# Reading a nanobody interface on an S1 domain

The starting design is a nanobody that lies against its target with both its binding loops (the CDRs) and one face of its framework. The target is the S1 motif domain of polyribonucleotide nucleotidyltransferase from Thermus thermophilus.

Target sequence: GEIYEGTVTRITPFGAFISLFPGTEGLLHISQIAPGRVERVEDHLKVGDVIKVKVHRIDERGKIDLIRP

Starting nanobody: EVQLVESGGGQVETGGSLRLSCQASGSTSGIEIMAWFRQRPGKEREFVATIDVGSGDATYGSSVKGRFTISRDNAKSTVYLQMNSLKPEDTAVYYCYAFSPTSESWGQGTQVTVSS

In silico complex, binder last:
């Protein structure tokens, strides 16, 4: 549950990949970007943005799911 | 490469149900996320639902949560969208989408029309 400052590295239709530190990325899903309805990821985030996120889950493959604090 | 084929669209009355299917073929072993998006008349394409191929976890857009269910048949490389309690505002072309780290694929779309 710690809060990280991460950098947006890639925008996809379903979310954004966020770098937490070198070699480590997580996915911030479109449903978690902001309260309410988010129609498009690119309306809220762009590559290079620095945002605060929390780790929600790490799966058995090491994939990191992120949420907004 | 991955090819996606949607089916199951059609016309239904308000309150009705439809089940969409999306069959993936080709190099499907790298797919990490499958999803449904839709484009309503005069609107930009919008998120409907995703499913994580590995974990099976699903996520939904707020306008469809509680009414739509995404699911996957691992043996058939097929993803489904069960749409219940349909409303006229659900009228759209529904697109299947597959994501891997090296590629993204979109289906051709299937029309869903909900009459009042």
């Amino acid at each position: 549950g710690e809060i990280y400052e991460g950098t947006v590295t890639r925008i996809t239709p379903f979310g954004a990949f966020i770098s937490l530190f070198p070699g480590t990325e997580g996915l911030l899903h479109i449903s978690q970007i902001a309260p309410g309805r988010v129609e498009r990821v690119e309306d809220h985030l762009k590559v290079g943005d620095v945002i605060k996120v929390k780790v929600h889950r790490i799966d058995e493959r090491g994939k990191i799911d992120l949420i907004r604090p | 490469e991955v090819q996606l084929v949607e089916s199951g669209g059609g016309q239904v009355e308000t309150g009705g149900s439809l089940r969409l299917s999306c069959q993936a073929s080709g190099s499907t072993s790298g797919i990490e996320i499958m999803a449904w998006f839709r484009q309503r008349p005069g609107k930009e394409r919008e998120f409907v639902a995703t499913i994580d191929v590995g974990s099976g976890d699903a996520t939904y857009g707020s306008s469809v949560k509680g009414r739509f269910t995404i699911s996957r048949d691992n043996a058939k490389s097929t993803v489904y969208l069960q749409m219940n309690s349909l409303k006229p505002e659900d009228t759209a072309v529904y697109y299947c989408y597959a994501f891997s780290p090296t590629s993204e694929s979109w289906g051709q779309g299937t029309q869903v029309t909900v009459s009042s």

All structures and binding effects here are model predictions, and experiments might show something different. Residues are numbered sequentially along each chain, not by an antibody scheme.

The target's P13 and F14 form a hydrophobic bump, surrounded by binder I33, F37, Y97, F99 and W106. Nearby, binder F47 and T59 rest against target H29. Charged residues line the rim: framework E44 and E46 pair with target R40 and R37, while CDR2 faces target R57, D59, R61, K63 and D65. Each new design is made from, and compared with, the best one so far, called the working design.

## CDR3 on the aromatic patch, CDR2 at the charged rim

What does the mutation F99K do in CDR3? It brings a large predicted loss. The phenylalanine lies against target R10, T12, F14 and F17, and with lysine the binder can no longer be placed reliably. A flexible, positive side chain probably makes a poor substitute for a ring among aromatic neighbors and an arginine.

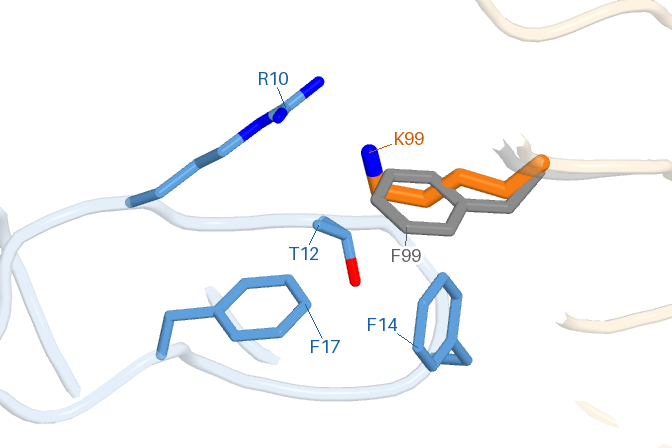
F99K is laid onto the earlier pose beside target R10, T12, F14 and F17, with the old side chain gray, the new one orange and target residues blue. These views use one predicted model apiece and draw its polar contacts as dashes; some don't hold up in repeat predictions, and the text doesn't count them.

How does CDR2 respond to D52E, G54R and D57N together? The prediction is essentially unchanged, so the starting design stays. The longer E52 reaches a salt bridge with target K63 but sits near the acidic D59 and D65. Binder R54 meets the similarly charged target R61, and N57 gives up the salt bridge to target R57. Attractions and repulsions may roughly cancel.

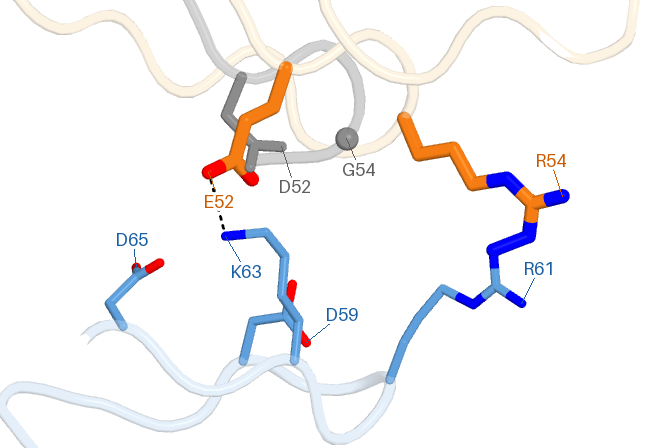
D52E and G54R are shown with target D59, R61, K63 and D65.

What about combining D52V, G54E and F99V? This design comes out far behind in the prediction and has no dependable bound arrangement. Valine at 52 removes a negative charge from beside target D59, while valine at 99 removes the ring that covers target F14 and F17. The missing ring is a plausible cause, although the mutations are not separated here.

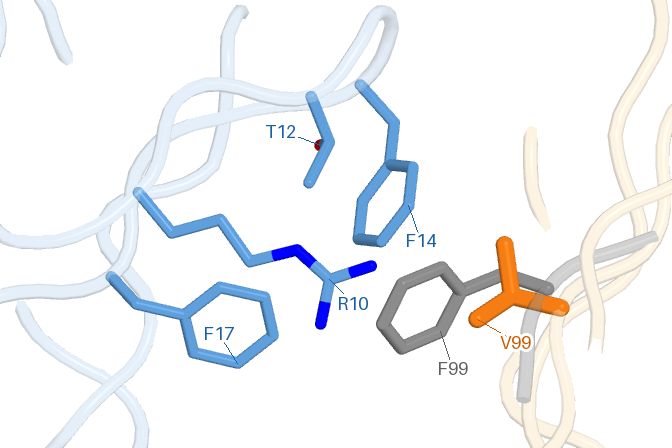
F99V is overlaid on the earlier pose with target R10, T12, F14 and F17.

Further along CDR3, what follows from P101M? It is computed to be neutral and is not kept. Proline and methionine both hydrogen-bond to target R10 through the backbone, which may explain why exchanging the side chain matters so little.

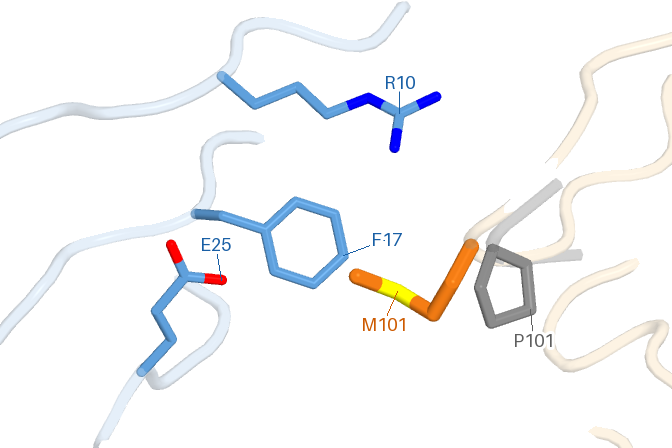
P101M appears with target R10, F17 and E25.

What does G54R do alone? It ties with the working design in silico, and glycine stays. Glycine only grazes target R61, whereas arginine lies against it. Any benefit from the added contact may be spent on bringing positive charges together.

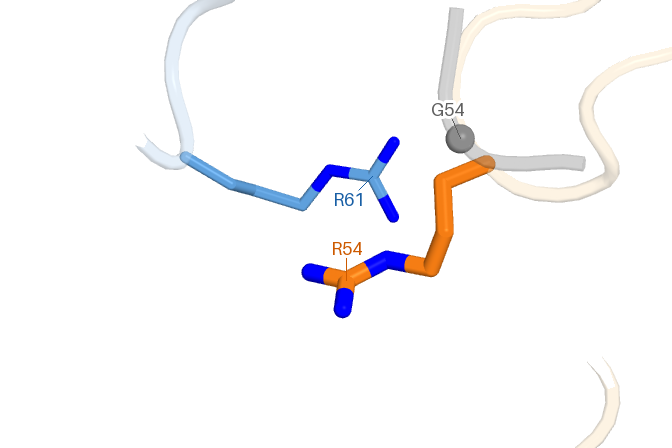
G54R is shown next to target R61.

And S55D, at the neighboring position? There is no clear predicted change, so it is set aside. Serine hardly reaches target R61. Aspartate forms a salt bridge with it but also approaches target D59. On a surface of mixed charge, a new ion pair can easily come with a new repulsion.

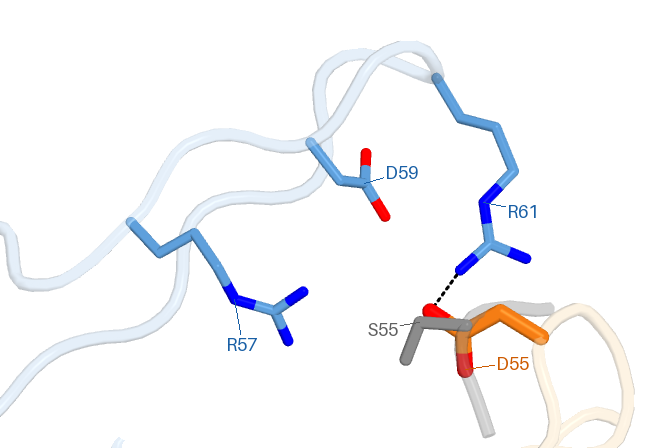
S55D is drawn with target R57, D59 and R61.

How does F99L fare in CDR3? It is computed to be strongly unfavorable. The packing against target R10, T12, F14 and F17 gives way to an uncertain placement of the binder. Leucine is hydrophobic too, so the result suggests that this site also needs the breadth or flatness of a ring.

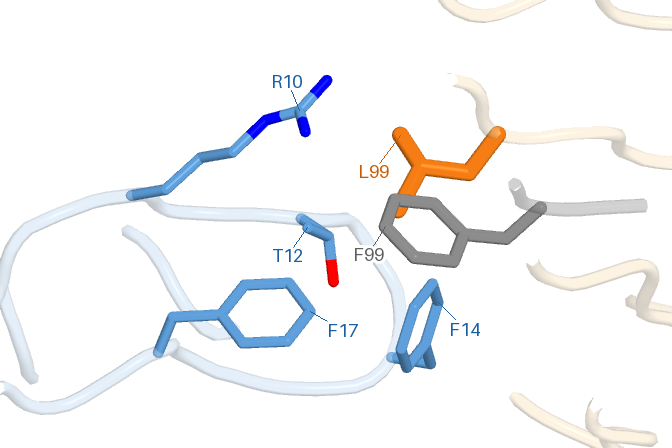
F99L is shown among target R10, T12, F14 and F17.

What happens with F99G? The design underperforms by a wide margin in silico, with no trustworthy model of the complex. Glycine leaves no side chain to cover target F14 and F17, and it may also loosen the loop. The working design keeps F99.

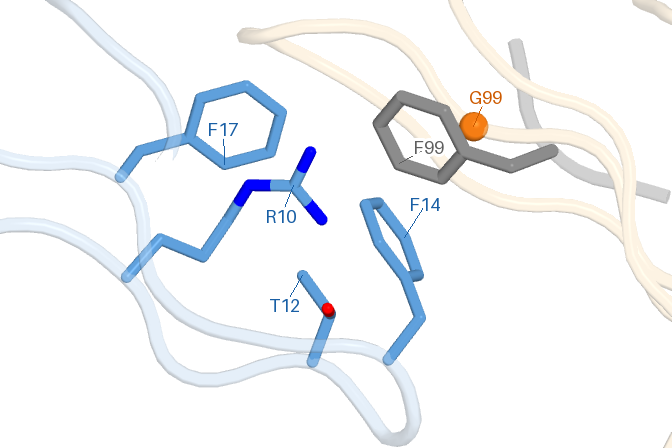
F99G appears with target R10, T12, F14 and F17.

## Around target P13, F14 and H29

What is the combined effect of T50M, D57I and S100E? The design comes out level in the prediction and is not adopted. Methionine settles against target F14 and H29, which threonine only brushes. However, I57 loses the salt bridge to target R57, and binder E104 loses its own to target R10. E100, like the serine before it, scarcely meets that arginine. Better packing may be offsetting lost ion pairs.

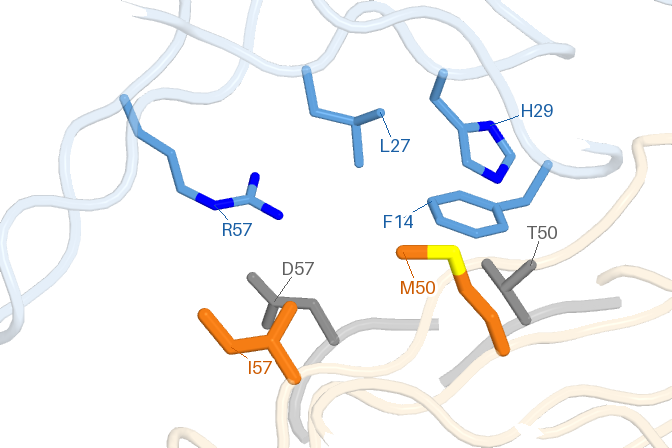
T50M and D57I are shown with target F14, L27, H29 and R57.

Where do D57K, Y97F and E104T lead? They give a large predicted loss, and the binder's position becomes uncertain. D57K reverses a charge that pairs with target R57, Y97F takes the hydroxyl from a ring on target P13 and F14, and E104T removes the partner of target R10. Any of these could contribute.

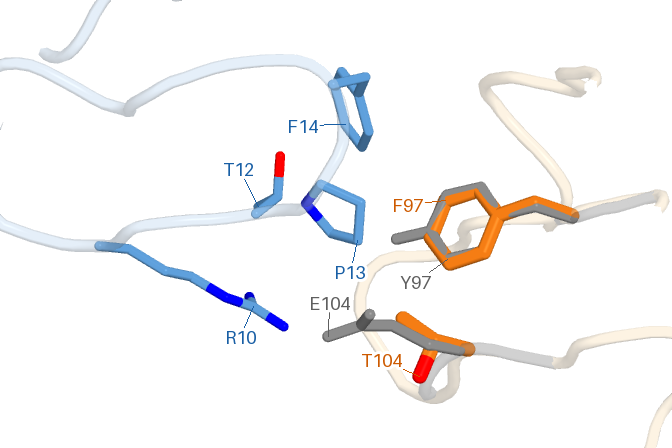
Y97F and E104T are laid onto the earlier pose with target R10, T12, P13 and F14.

What comes of I33F, S55N and F99W together? This design comes out ahead in the prediction and becomes the working design. In CDR1, F33 keeps the contact with target F14 and extends to L27. N55 hydrogen-bonds to target D59 without adding a charge, and W99 spreads a larger ring over the same residues that F99 covers. Binder F47 also gains contact with target F14, while the salt bridge from binder E104 to target R10 disappears. Tryptophan fits the idea of an aromatic site, but no single mutation can take the credit.

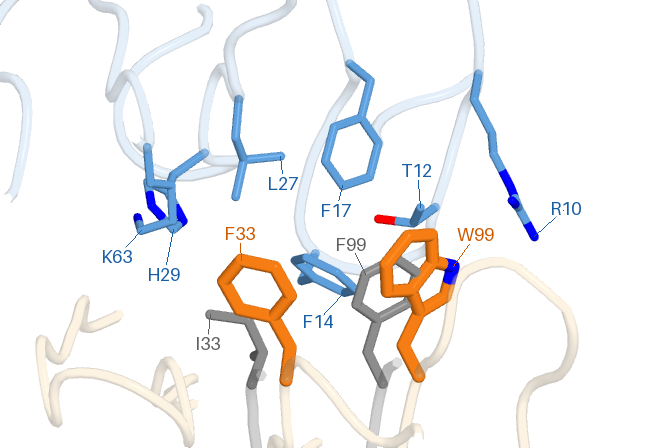
F99W and I33F are drawn with target R10, T12, F14, F17, L27, H29 and K63.

From there, how do F33Q, T59L and P101W perform? They are computed to be unfavorable and are dropped. Q33 still touches target F14 but loses L27, and binder F47 loses its contact with F14. L59 rests on target H29 as threonine does, while W101 keeps the backbone hydrogen bond and adds packing on target R10 and F17. A polar glutamine beside the hydrophobic bump may be the cost, though that is not isolated.

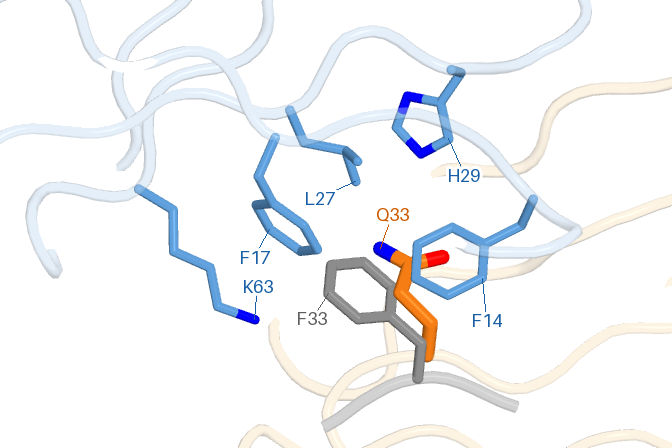
F33Q is shown with target F14, F17, L27, H29 and K63.

What does W99K do in this background? It falls far behind in the prediction. Tryptophan covers target R10, T12, F14 and F17, whereas lysine yields no convincing complex. The mutations at 33 and 55 apparently cannot make up for losing the ring, and W99 stays.

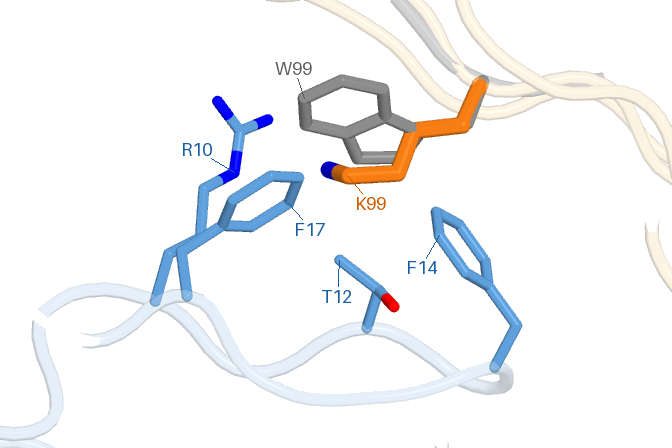
W99K is overlaid on the earlier pose with target R10, T12, F14 and F17.

How do T50N and T59K in CDR2 change things? The pair outperforms the working design in silico, and both are carried forward. N50 turns a glancing contact with target H29 into a hydrogen bond. K59 keeps the packing on that histidine and adds a salt bridge to target D65, despite lying near target R57. Binder F47 also picks up contact with H29. Lysine may suit this spot because its carbon chain can pack while its tip pairs with an acid, but the share of each mutation is unknown.

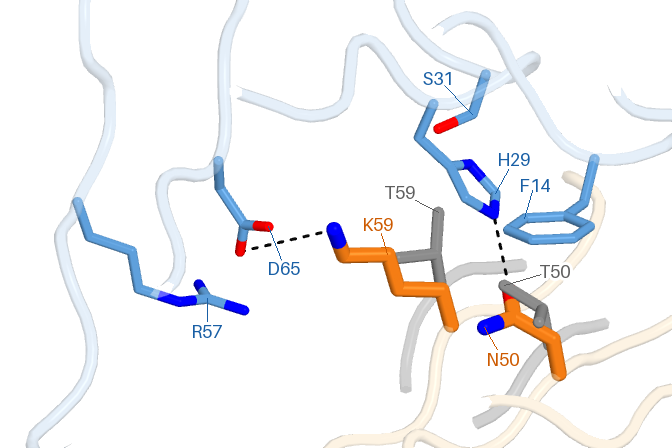
T59K and T50N appear with target F14, H29, S31, R57 and D65.

## Between the charged rim and the hydrophobic bump

What results from N55D, Y97F and E104Y? The combination is computed to be strongly unfavorable and is discarded. D55 replaces the hydrogen bond to target D59 with a meeting of negative charges. F97 still lies on target P13 and F14, and Y104 makes no lasting contact where glutamate only skims P13. These contacts do not fully explain so large a loss, especially as S55D is neutral in the starting design. Both designs containing Y97F fare very poorly, but both also change position 104.

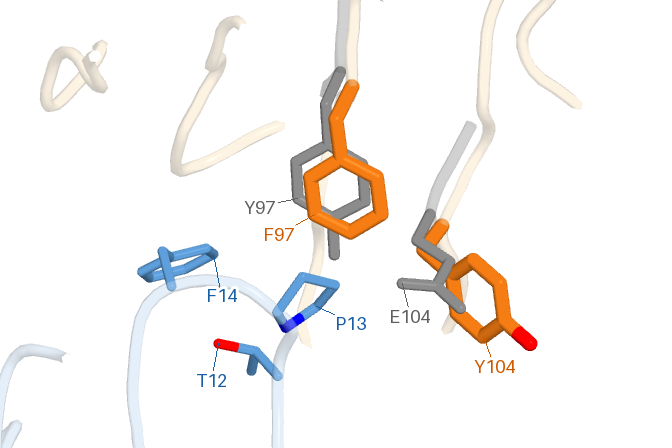
Y97F and E104Y are shown with target T12, P13 and F14.

What difference does D57E make? Practically none in the prediction, so aspartate remains. Glutamate preserves the salt bridge to target R57 and no longer sits close to target D65. Either acid seems acceptable here, and that repulsion is probably minor.

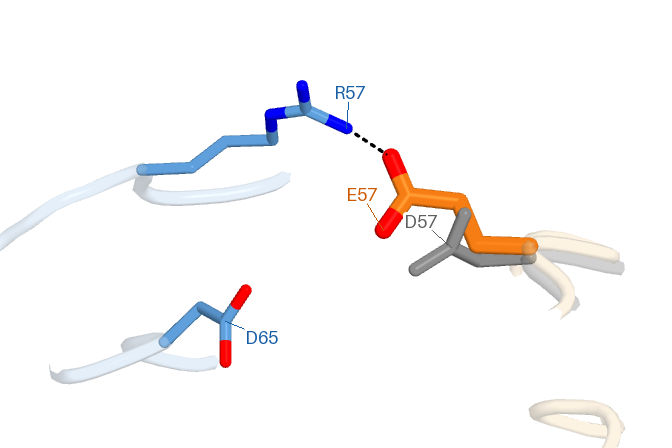
D57E is drawn with target R57 and D65.

How does a design with N50V and G54S compare? It shows a predicted loss and is not kept. Valine contacts target F14 and H29 but cannot make asparagine's hydrogen bond to the histidine. In the working design, the G54 backbone hydrogen-bonds to target R61, while S54 bonds to target K63 instead. The result is consistent with a useful polar contact at 50, though the serine could also be responsible.

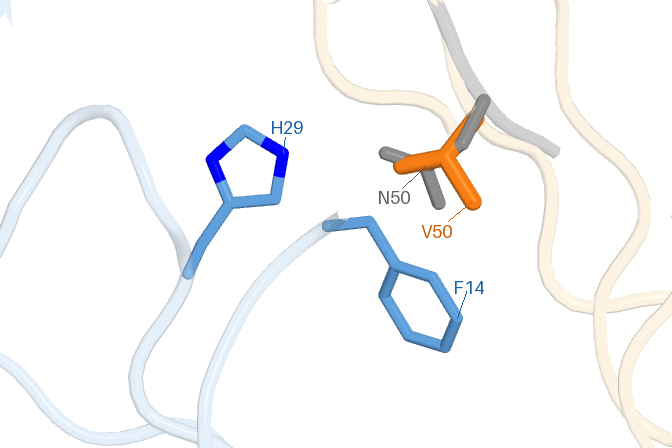
N50V appears beside target F14 and H29.

What does F33I, which restores the original CDR1 residue, do? It gives a predicted gain and enters the working design. Isoleucine keeps the contact with target F14 and gives up L27. Binder E32 now pairs with target K63 in place of binder D52, and binder F37 loses touch with target F14. The smaller side chain may let CDR1 settle more comfortably. This also suggests that the earlier gain with I33F owes more to its companion mutations, although the background has since changed.

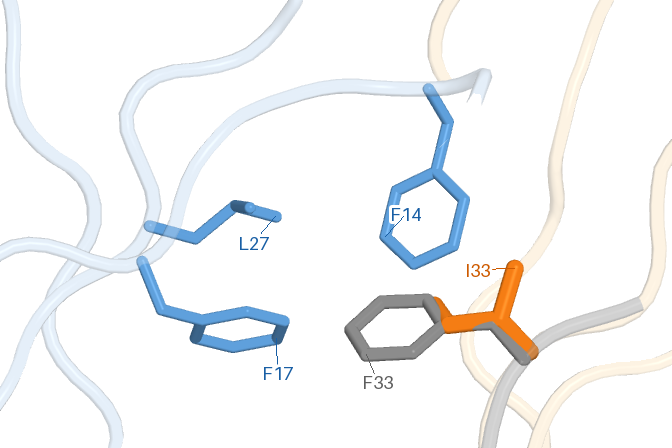
F33I is shown with target F14, F17 and L27.

## The interface as a whole

The best design overall carries T50N, S55N, T59K and F99W. It comes out far ahead of the starting design in the prediction, and its interface is modelled with confidence.

Final nanobody: EVQLVESGGGQVETGGSLRLSCQASGSTSGIEIMAWFRQRPGKEREFVANIDVGNGDAKYGSSVKGRFTISRDNAKSTVYLQMNSLKPEDTAVYYCYAWSPTSESWGQGTQVTVSS

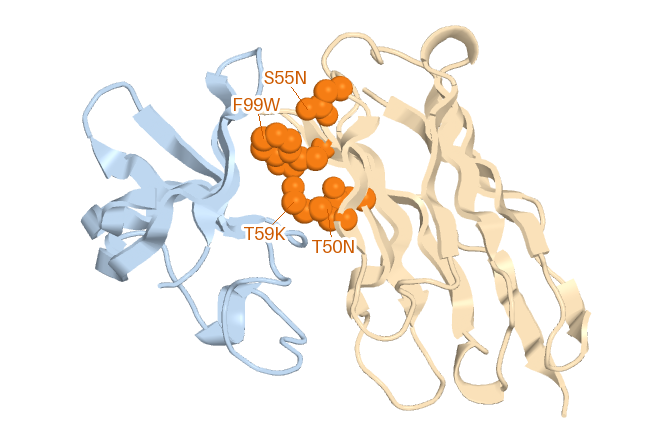
The whole final complex is shown with the target pale blue, the binder pale orange and the side chains that differ from the start as orange spheres.

Above all, the predictions favor a broad aromatic side chain at binder position 99, lying across target R10, T12, F14 and F17. Phenylalanine and tryptophan both serve. Around it, binder I33, F37, F47, Y97 and W106 enclose target P13 and F14, with isoleucine preferred to phenylalanine at 33.

Near target H29, the favored combination is a hydrogen-bonding asparagine at 50 and a lysine at 59 that reaches target D65. At the rim, the best model pairs binder E32, E44, E46, D52 and D57 with target K63, R40, R37, R61 and R57, respectively, although most of these pairs are not tested individually. Binder N55 arrives as part of a favorable group, but its hydrogen bond is not among the final model's main contacts.

The predictions argue most strongly against a charged, aliphatic or absent side chain at 99, and more tentatively against changing Y97 and E104 together. They also show little reward for adding charge at binder positions 54 and 55, where the target's acidic and basic residues lie close together.